Researcher: The target is a PilZ domain-containing protein from Thalassobacillus, with this sequence: MYYRRNEAFRYSFEPNLAAKFIANTSEQTKGELHILDISLHGMKVNLPAHPYQKGDKIFIQFMLVNQQFDVDGEIVWLKPLGKKVQAGVQLSTTESVRKQLVDQLKVYAKKKNDSAG

The starting binder is a nanobody, numbered sequentially along its chain: QVQLQESGGGLVQAGGSLRLSCAASGSVFALPKVTWYRQAPGKQREWVATMVVFEPDRYASSVEGRFTLSRDNAKNTVYLQMNSLKPEDTAVYYCNLRYNRVNYWGQGTQVTVSS

The two are predicted to dock like this:
Amino acid sequence: MYYRRNEAFRYSFEPNLAAKFIANTSEQTKGELHILDISLHGMKVNLPAHPYQKGDKIFIQFMLVNQQFDVDGEIVWLKPLGKKVQAGVQLSTTESVRKQLVDQLKVYAKKKNDSAG
Amino acid sequence: QVQLQESGGGLVQAGGSLRLSCAASGSVFALPKVTWYRQAPGKQREWVATMVVFEPDRYASSVEGRFTLSRDNAKNTVYLQMNSLKPEDTAVYYCNLRYNRVNYWGQGTQVTVSS
């Protein structure tokens, strides 16, 4: 079940991209998640199992090539998958951060293609 | 727009304790890098302690073992617990938040430690 967005840009990670997170649950859950895909305003992620709720705030930190990104977001859907929870996250990013994200994703994608080829 | 407000300063006798707060307002959740500085009259501002998410807290040697950082994400607040205070800890204490390459500063809170 895929989070629907009207966005022109989307990148799917293979393998999924490891990231660190803090979620604003009652227990202030933190740990590692994996990003499946990312767009200008959202992410699809695999979280470790926990009773998350729609509306939970989440902070996600990840590396692309040589740049760290710190993003705030909100869980907008959840799909329990046994030992993990797949979630859609609506991101609260500025235009500057989104531009940097696009630039670094292009570099990341080029490096992956060059290594494969 | 992020705004920071320090609080918790005051007058305390040597050996006493104070807890400073650095509270953030605006659209910021986790406060990824918060640094405390202090400045005594006539002196340069000096680094006191830094909290970076997912990293161990770091302290200046002059305060290590006496000062402790903590956070409350529900209140968007970082705390500096100051124990075993000495007269040389007297200063205005400032917090700084570094968020996506932007620095935000509070106005400072006065700490005075008497003999």
């Amino acid at each position: 079940m895929y989070y629907r967005r009207n966005e022109a840009f989307r990148y799917s990670f293979e393998p999924n991209l490891a990231a660190k997170f803090i979620a604003n649950t009652s227990e202030q859950t933190k740990g590692e998640l994996h990003i499946l895909d990312i767009s200008l305003h959202g992410m699809k992620v695999n979280l470790p199992a926990h009773p998350y709720q729609k509306g939970d705030k989440i902070f996600i930190q990840f590396m692309l090539v040589n740049q760290q990104f710190d993003v705030d977001g909100e869980i907008v859907w959840l799909k329990p998958l046994g030992k993990k929870v797949q979630a859609g996250v609506q991101l609260s990013t500025t235009e500057s951060v989104r531009k940097q994200l696009v630039d670094q994703l292009k570099v990341y994608a080029k490096k992956k293609n060059d290594s494969a080829g | 727009q992020v705004q920071l407000q320090e609080s918790g300063g005051g007058l305390v006798q040597a050996g006493g304790s104070l807890r400073l707060s650095c509270a953030a307002s605006g659209s910021v959740f986790a406060l990824p890098k918060v640094t405390w500085y202090r400045q005594a009259p006539g002196k340069q501002r000096e680094w006191v302690a830094t909290m970076v998410v997912f990293e161990p807290d770091r302290y200046a040697s002059s305060v290590e073992g006496r000062f402790t950082l903590s956070r409350d994400n529900a209140k968007n607040t970082v705390y500096l617990q100051m124990n075993s205070l000495k007269p040389e800890d007297t200063a205005v204490y400032y917090c700084n938040l570094r968020y996506n390459r932007v620095n935000y500063w509070g106005q400072g809170t006065q700490v005075t430690v008497s003999s």

Modeller: All the structures and changes in binding here are computed predictions, not measurements.

Researcher: What does F29Q, in the binder's CDR1 loop, do?

Modeller: It comes out far behind the starting design in the prediction. Binder Phe29 nestles among target Ile22, Asn24, Lys57, Ile58 and Phe59, whereas glutamine meets only Lys57 and Asp72. A polar amide is probably a poor match for this partly hydrophobic patch, and a new contact between binder Arg101 and target Gln67 does not compensate.

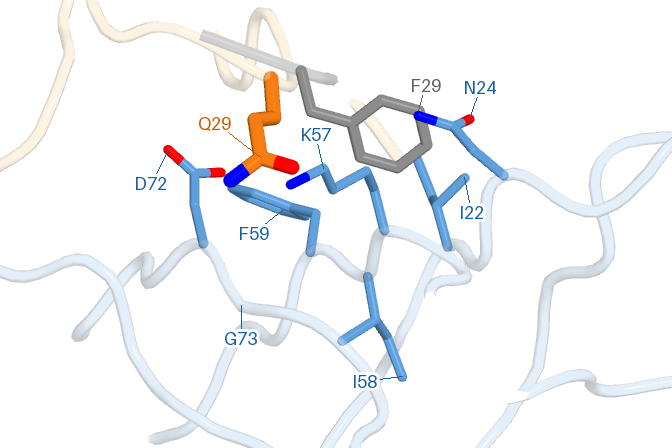
F29Q, with the old side chain gray, the new one orange and target residues, including Ile22, Lys57 and Phe59, blue. The close-ups each come from a single predicted structure, whose polar contacts are dashed; the discussion ignores those that don't recur across predictions.

Researcher: And F29P at the same position?

Modeller: Predicted affinity is lower. Proline touches only target Asp72, giving up everything the phenylalanine covered. It is nonpolar, but its ring curls back onto the backbone and presumably cannot reach the patch.

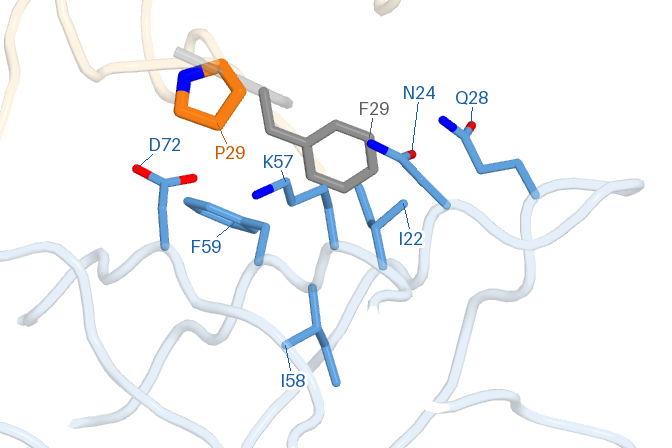
F29P beside target Ile22, Lys57, Phe59 and Asp72.

Researcher: How does N100Y fare in CDR3?

Modeller: It brings a large predicted loss. Binder Asn100 hydrogen-bonds to the backbone of target Asp70, in a strand, and rests against Val97, in a helix. Tyrosine keeps both interactions and adds packing against Asp70, so the contacts do not explain the loss.

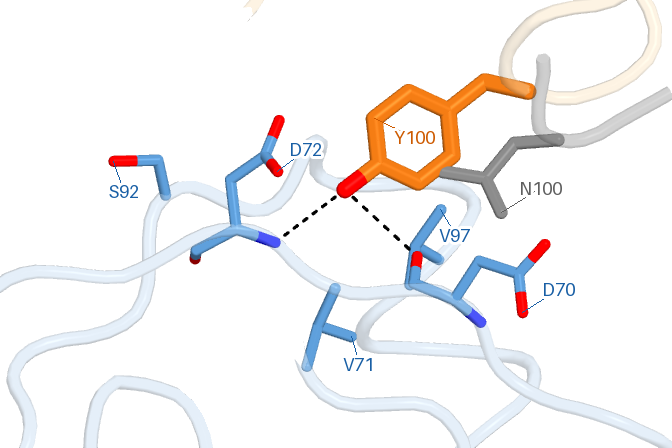
N100Y with target Asp70, Asp72 and Val97.

Researcher: What about A30I in CDR1?

Modeller: The prediction is essentially level, so the starting design remains the running best. Binder Ala30 touches target Phe59, and isoleucine extends to Ile22 as well. However, binder Phe29 loses its own contact with Ile22, so one hydrophobic contact may simply replace another.

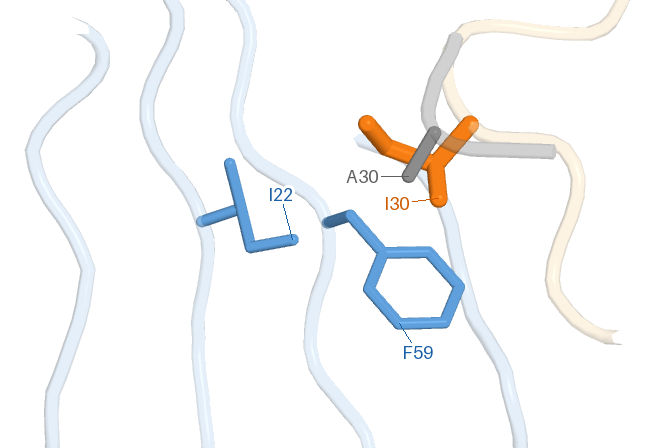
A30I next to target Ile22 and Phe59.

Researcher: What happens with F54Y in CDR2?

Modeller: Predicted affinity is much lower. Binder Phe54 lies across target strand residues Lys20, Phe21, Ile22, Phe59 and Gln61. With tyrosine, the binder cannot be placed reliably. The added hydroxyl may be hard to accommodate there, though there are no trustworthy contacts to confirm it.

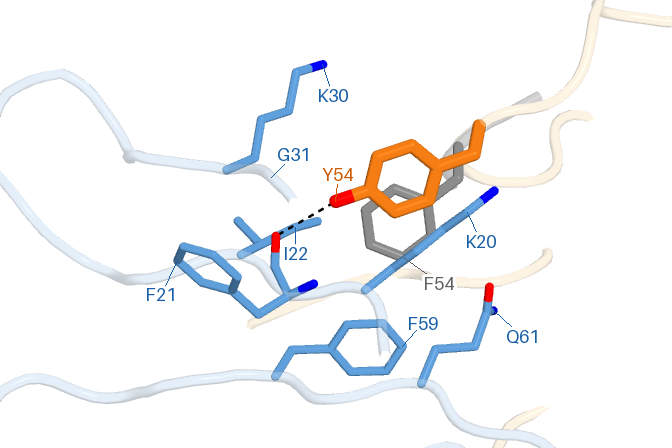
F54Y with target Lys20, Phe21, Ile22, Phe59 and Gln61.

Researcher: And F54Q?

Modeller: This variant also falls far behind in the prediction, again with an uncertain binding position. Glutamine offers a flexible, polar side chain in place of a flat, nonpolar ring, which probably leaves the surface around target Phe21, Ile22 and Phe59 without a suitable partner.

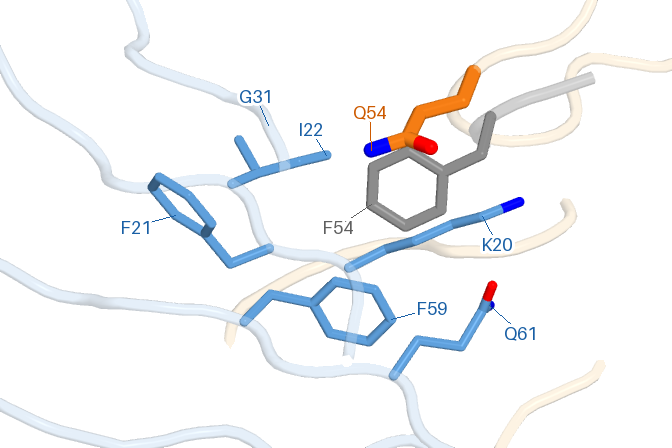
F54Q with target Lys20, Phe21, Ile22 and Phe59.

Researcher: What comes of R58T/Y99R, which changes CDR2 and CDR3 together?

Modeller: The pair gives a predicted gain and becomes the running best. Binder Tyr99 hydrogen-bonds to target Asp72, while the positively charged arginine forms a salt bridge with it. Binder Asn100 also gains packing on target Asp70, and binder Arg101 on target Gln67. Binder position 58 has no consistent target contact with either residue. Charge pairing is a plausible explanation, but the mutations arrive together, so neither can take the credit alone.

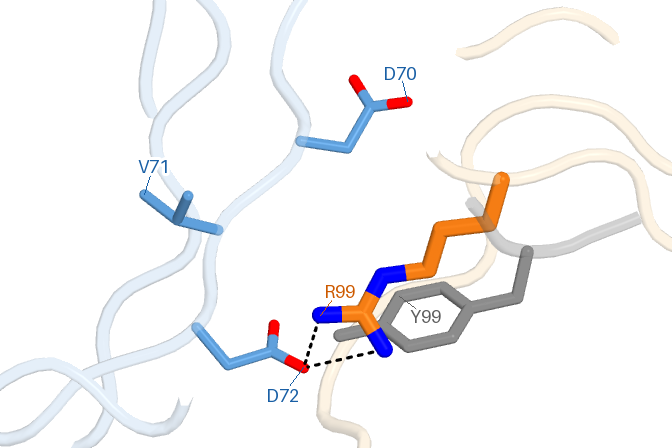
Y99R beside target Asp70, Val71 and Asp72.

Researcher: With that pair carried forward, what does P32R do in CDR1?

Modeller: The predicted loss is large. In the running best, binder Pro32 sits against target Asp70, and with arginine no dependable arrangement of the complex emerges. A nearby acid might seem to invite a positive charge, but proline's compactness or its restraint on the loop may matter more.

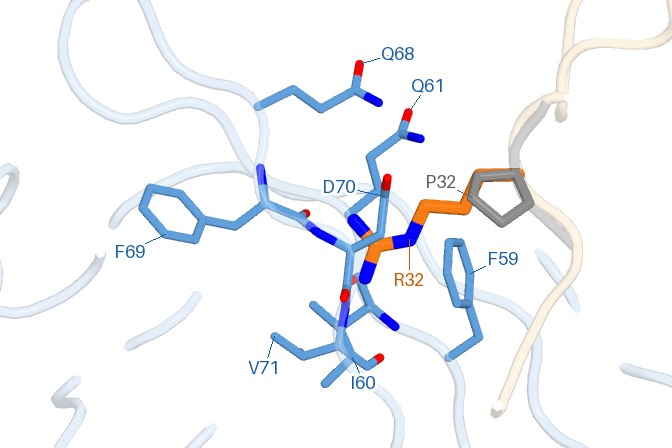
P32R laid onto the earlier design's pose, with target Phe59, Gln61 and Asp70.

Researcher: How about N100P?

Modeller: It comes out far behind in the prediction. Proline still touches target Asp70, but loses the hydrogen bond to its backbone and the contact with Val97. Elsewhere, binder Phe29 loses a backbone hydrogen bond with target Asp72, binder Pro32 leaves Asp70, and binder Phe54 leaves target Phe59. Proline cannot donate a hydrogen bond and restricts the backbone, which may unsettle the fit of all three loops.

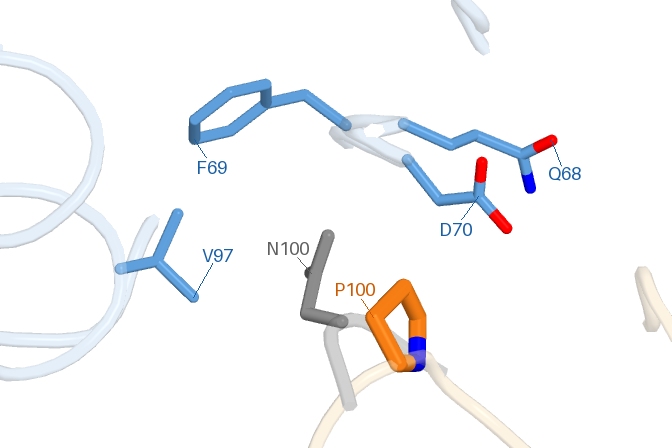
N100P with target Phe69, Asp70 and Val97.

Researcher: What does V28T change in CDR1?

Modeller: Predicted affinity is about the same, and the mutation is not kept. Binder Val28 only grazes target Asp72, as does the similarly shaped threonine. A hydroxyl at the fringe of the interface seems to make little difference.

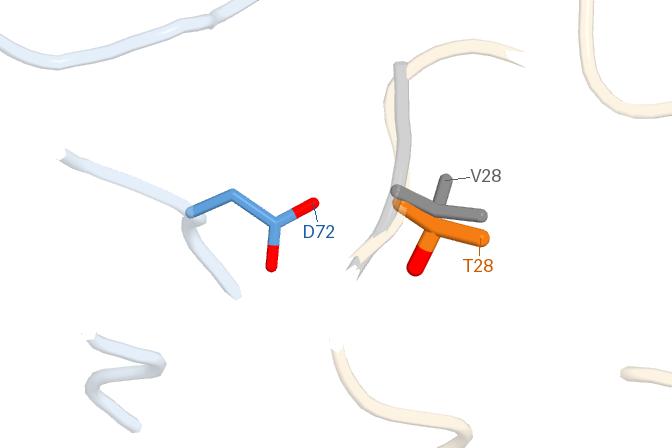
V28T near target Asp72.

Researcher: What does A30I do on the current running best?

Modeller: Here it comes out ahead in the prediction and is carried forward. Isoleucine again adds target Ile22 to alanine's contact with Phe59, but this time binder Phe29 holds on to Ile22 too. The larger hydrophobic side chain therefore seems to add packing without displacing any. A mutation that is neutral in one background can help in another.

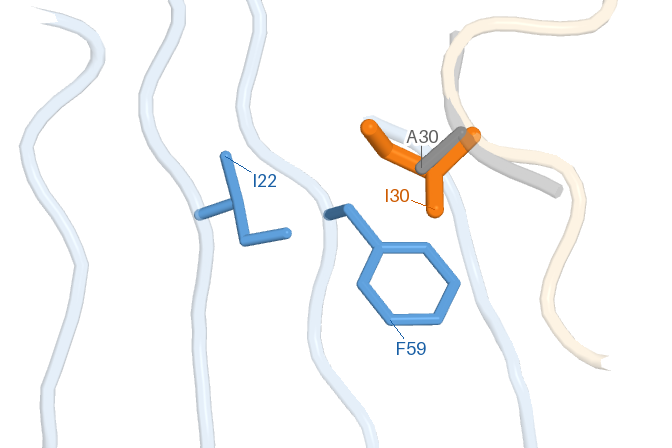
A30I alongside target Ile22 and Phe59.

Researcher: And I30P from there?

Modeller: That is a large predicted loss. Proline retains target Phe59 but not Ile22, and the backbone hydrogen bond between binder Phe29 and target Asp72 disappears. Besides covering less surface, proline may distort this stretch of CDR1.

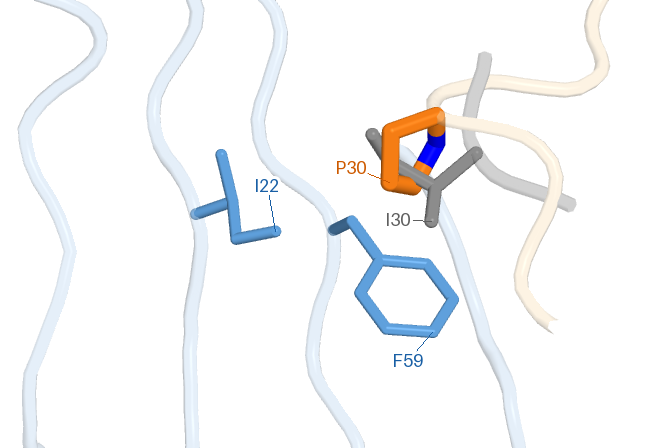
I30P with target Ile22 and Phe59.

Researcher: How does F54L compare with the running best?

Modeller: Its predicted affinity is lower. Leucine keeps target Lys20 and Ile22 but no longer reaches Phe21, Phe59 or Gln61. Taken with the tyrosine and glutamine variants, this suggests that the site favors a side chain that is both broad and wholly nonpolar.

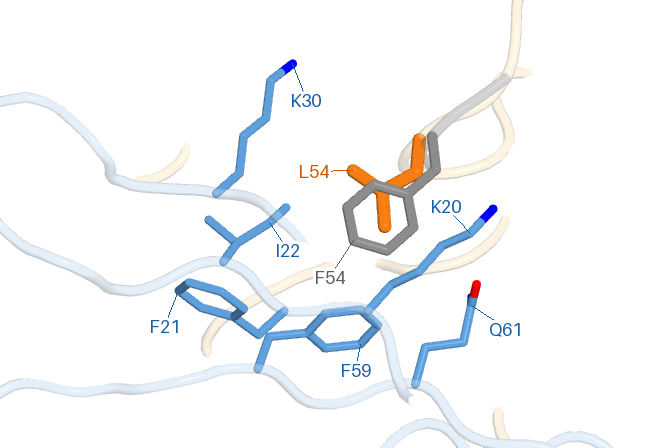
F54L among target Lys20, Phe21, Ile22, Phe59 and Gln61.

Researcher: What about I30T?

Modeller: It ends up behind in the prediction. Threonine touches only target Phe59, and both it and binder Phe29 are out of contact with target Ile22. It branches like isoleucine but is shorter and more polar, which probably suits these two hydrophobic residues less well.

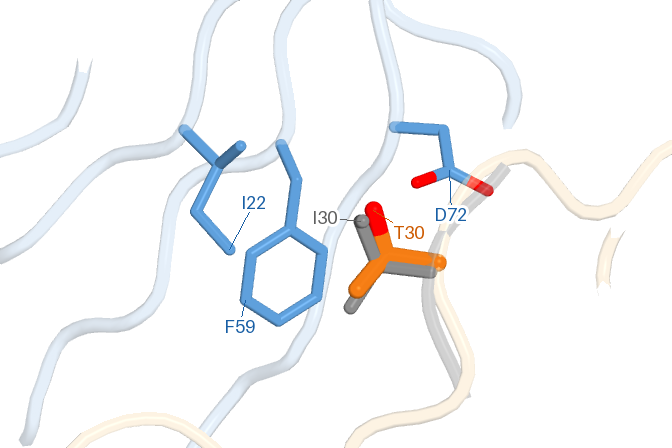
I30T with target Ile22, Phe59 and Asp72.

Researcher: What is the result of N100K?

Modeller: Predicted affinity is far lower. Lysine makes a salt bridge with target Asp72 and a hydrogen bond to the backbone of target Ser92, but abandons asparagine's contacts with Asp70 and Val97. Binder Phe29 also loses its backbone hydrogen bond with Asp72, and binder Pro32 its contact with Asp70. The new charge pair apparently cannot repay the interactions given up.

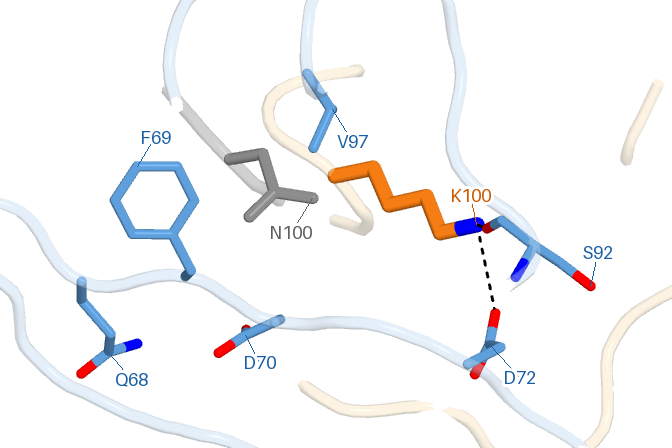
N100K with target Asp70, Asp72, Ser92 and Val97.

Researcher: And P32K?

Modeller: A large predicted loss follows. Binder Pro32 now lies against both target Phe59 and Asp70, and lysine keeps only Phe59. The binder shifts: its Val53 and Asn73 pick up target Ile22 and Asn24 respectively, while its Phe29 comes away from Ile22, Asn24 and Ile58. As with arginine, a long, charged side chain seems not to fit where the proline sits.

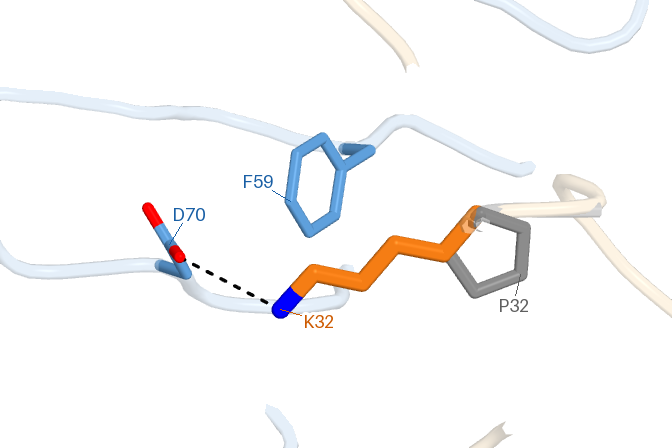
P32K with target Phe59 and Asp70, the old binder laid onto the new pose.

Researcher: What does V28L/F29Y do?

Modeller: The prediction hardly moves, so neither mutation is kept. Binder Leu28 just brushes target Asp72, as valine does. Binder Tyr29 preserves the phenylalanine's contacts, adding packing on Asp72 and a hydrogen bond to the backbone of target Asn24. That bond may only offset the cost of taking the hydroxyl out of water, though the two mutations' effects cannot be separated.

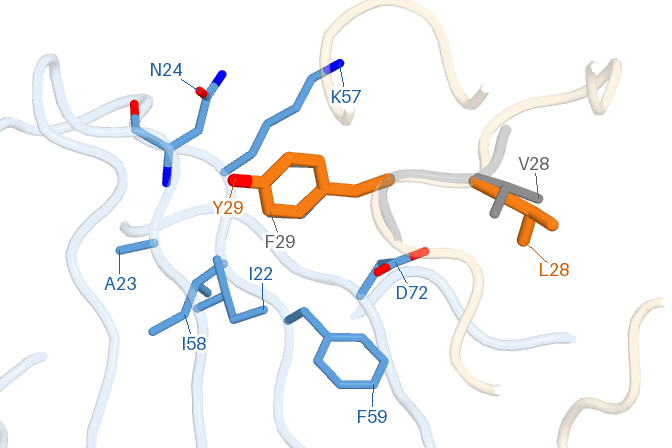
V28L/F29Y with target Asn24, Lys57, Phe59 and Asp72.

Researcher: How does N100Q fare?

Modeller: It comes out behind in the prediction. Longer by one methylene, glutamine still touches target Val97, but bonds to the backbones of target Ser92 and Thr94 instead of Asp70. Binder Arg101 gains hydrogen bonds to the target's Gln68 backbone and the target's own Gln100. Meanwhile, binder Phe29 loses its backbone bond with target Asp72, and binder Pro32 parts from Asp70. The amide's reach appears to matter as well as its chemistry.

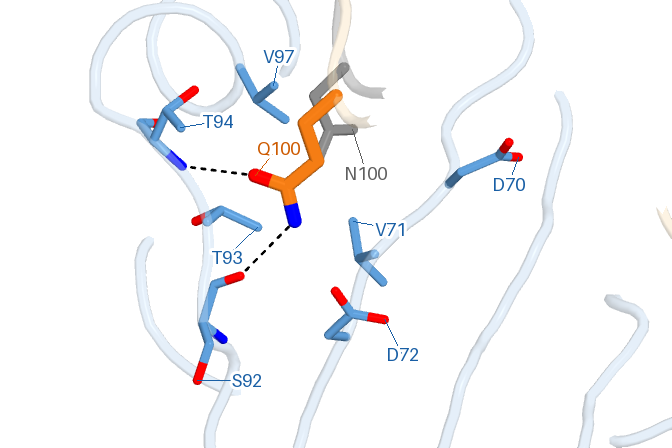
N100Q with target Asp70, Ser92, Thr94 and Val97, the old binder laid onto the new pose.

Researcher: What about F29L?

Modeller: Predicted affinity is higher, making this the running best. Leucine keeps target Lys57, Ile58 and Phe59 and the backbone hydrogen bond with Asp72, and now packs against Asp72 too, while giving up Ile22 and Asn24. Binder Arg99 gains packing on target Asp70, and binder Pro32 loses Phe59. Leucine is nonpolar, unlike glutamine, and reaches further than proline. Being smaller than phenylalanine, it may also let the binder settle better against the aspartates, although the contacts alone do not establish that.

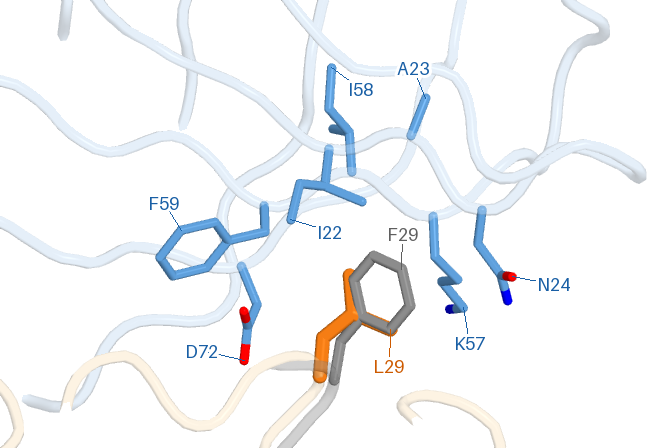
F29L beside target Lys57, Ile58, Phe59 and Asp72.

Researcher: Which design is best overall?

Modeller: The one carrying F29L/A30I/R58T/Y99R, which comes out far ahead of the start in the prediction and has a confidently modelled interface. Its sequence is: QVQLQESGGGLVQAGGSLRLSCAASGSVLILPKVTWYRQAPGKQREWVATMVVFEPDTYASSVEGRFTLSRDNAKNTVYLQMNSLKPEDTAVYYCNLRRNRVNYWGQGTQVTVSS

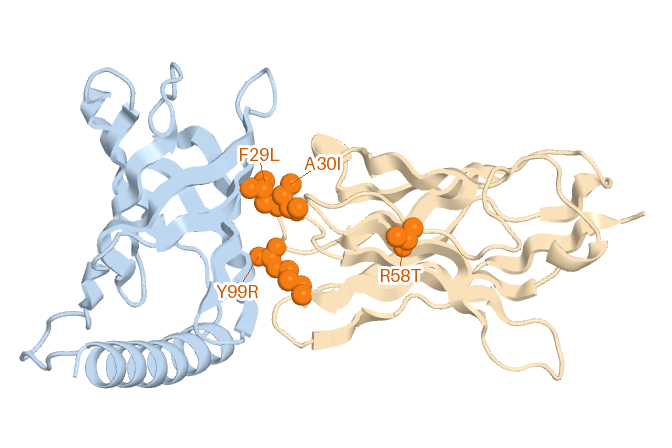
The whole final complex, with the target pale blue, the binder pale orange and the side chains that differ from the start as orange spheres.

Researcher: So what does this target want from a binder?

Modeller: The predictions favor nonpolar cover for the target's strands around Ile22 and Phe59. On the binder, that means leucine at 29, isoleucine at 30 and phenylalanine at 54, with Val53 also touching Phe59. At the target's acidic Asp70 and Asp72, they favor a compact proline at binder position 32, an asparagine at 100 that bonds to the Asp70 backbone, and a salt-bridging arginine at 99, though its benefit is seen only together with R58T. Binder Arg101 and framework Asn73 add hydrogen bonds to target Gln67 and Gln28 respectively, while binder position 28 seems tolerant.

The predictions disfavor glutamine or proline at binder position 29, proline or threonine at 30, long positive side chains at 32, and every replacement tried at 54 and 100. They also argue against gaining new polar contacts at the expense of the existing hydrogen bonds with target Asp70 and Asp72.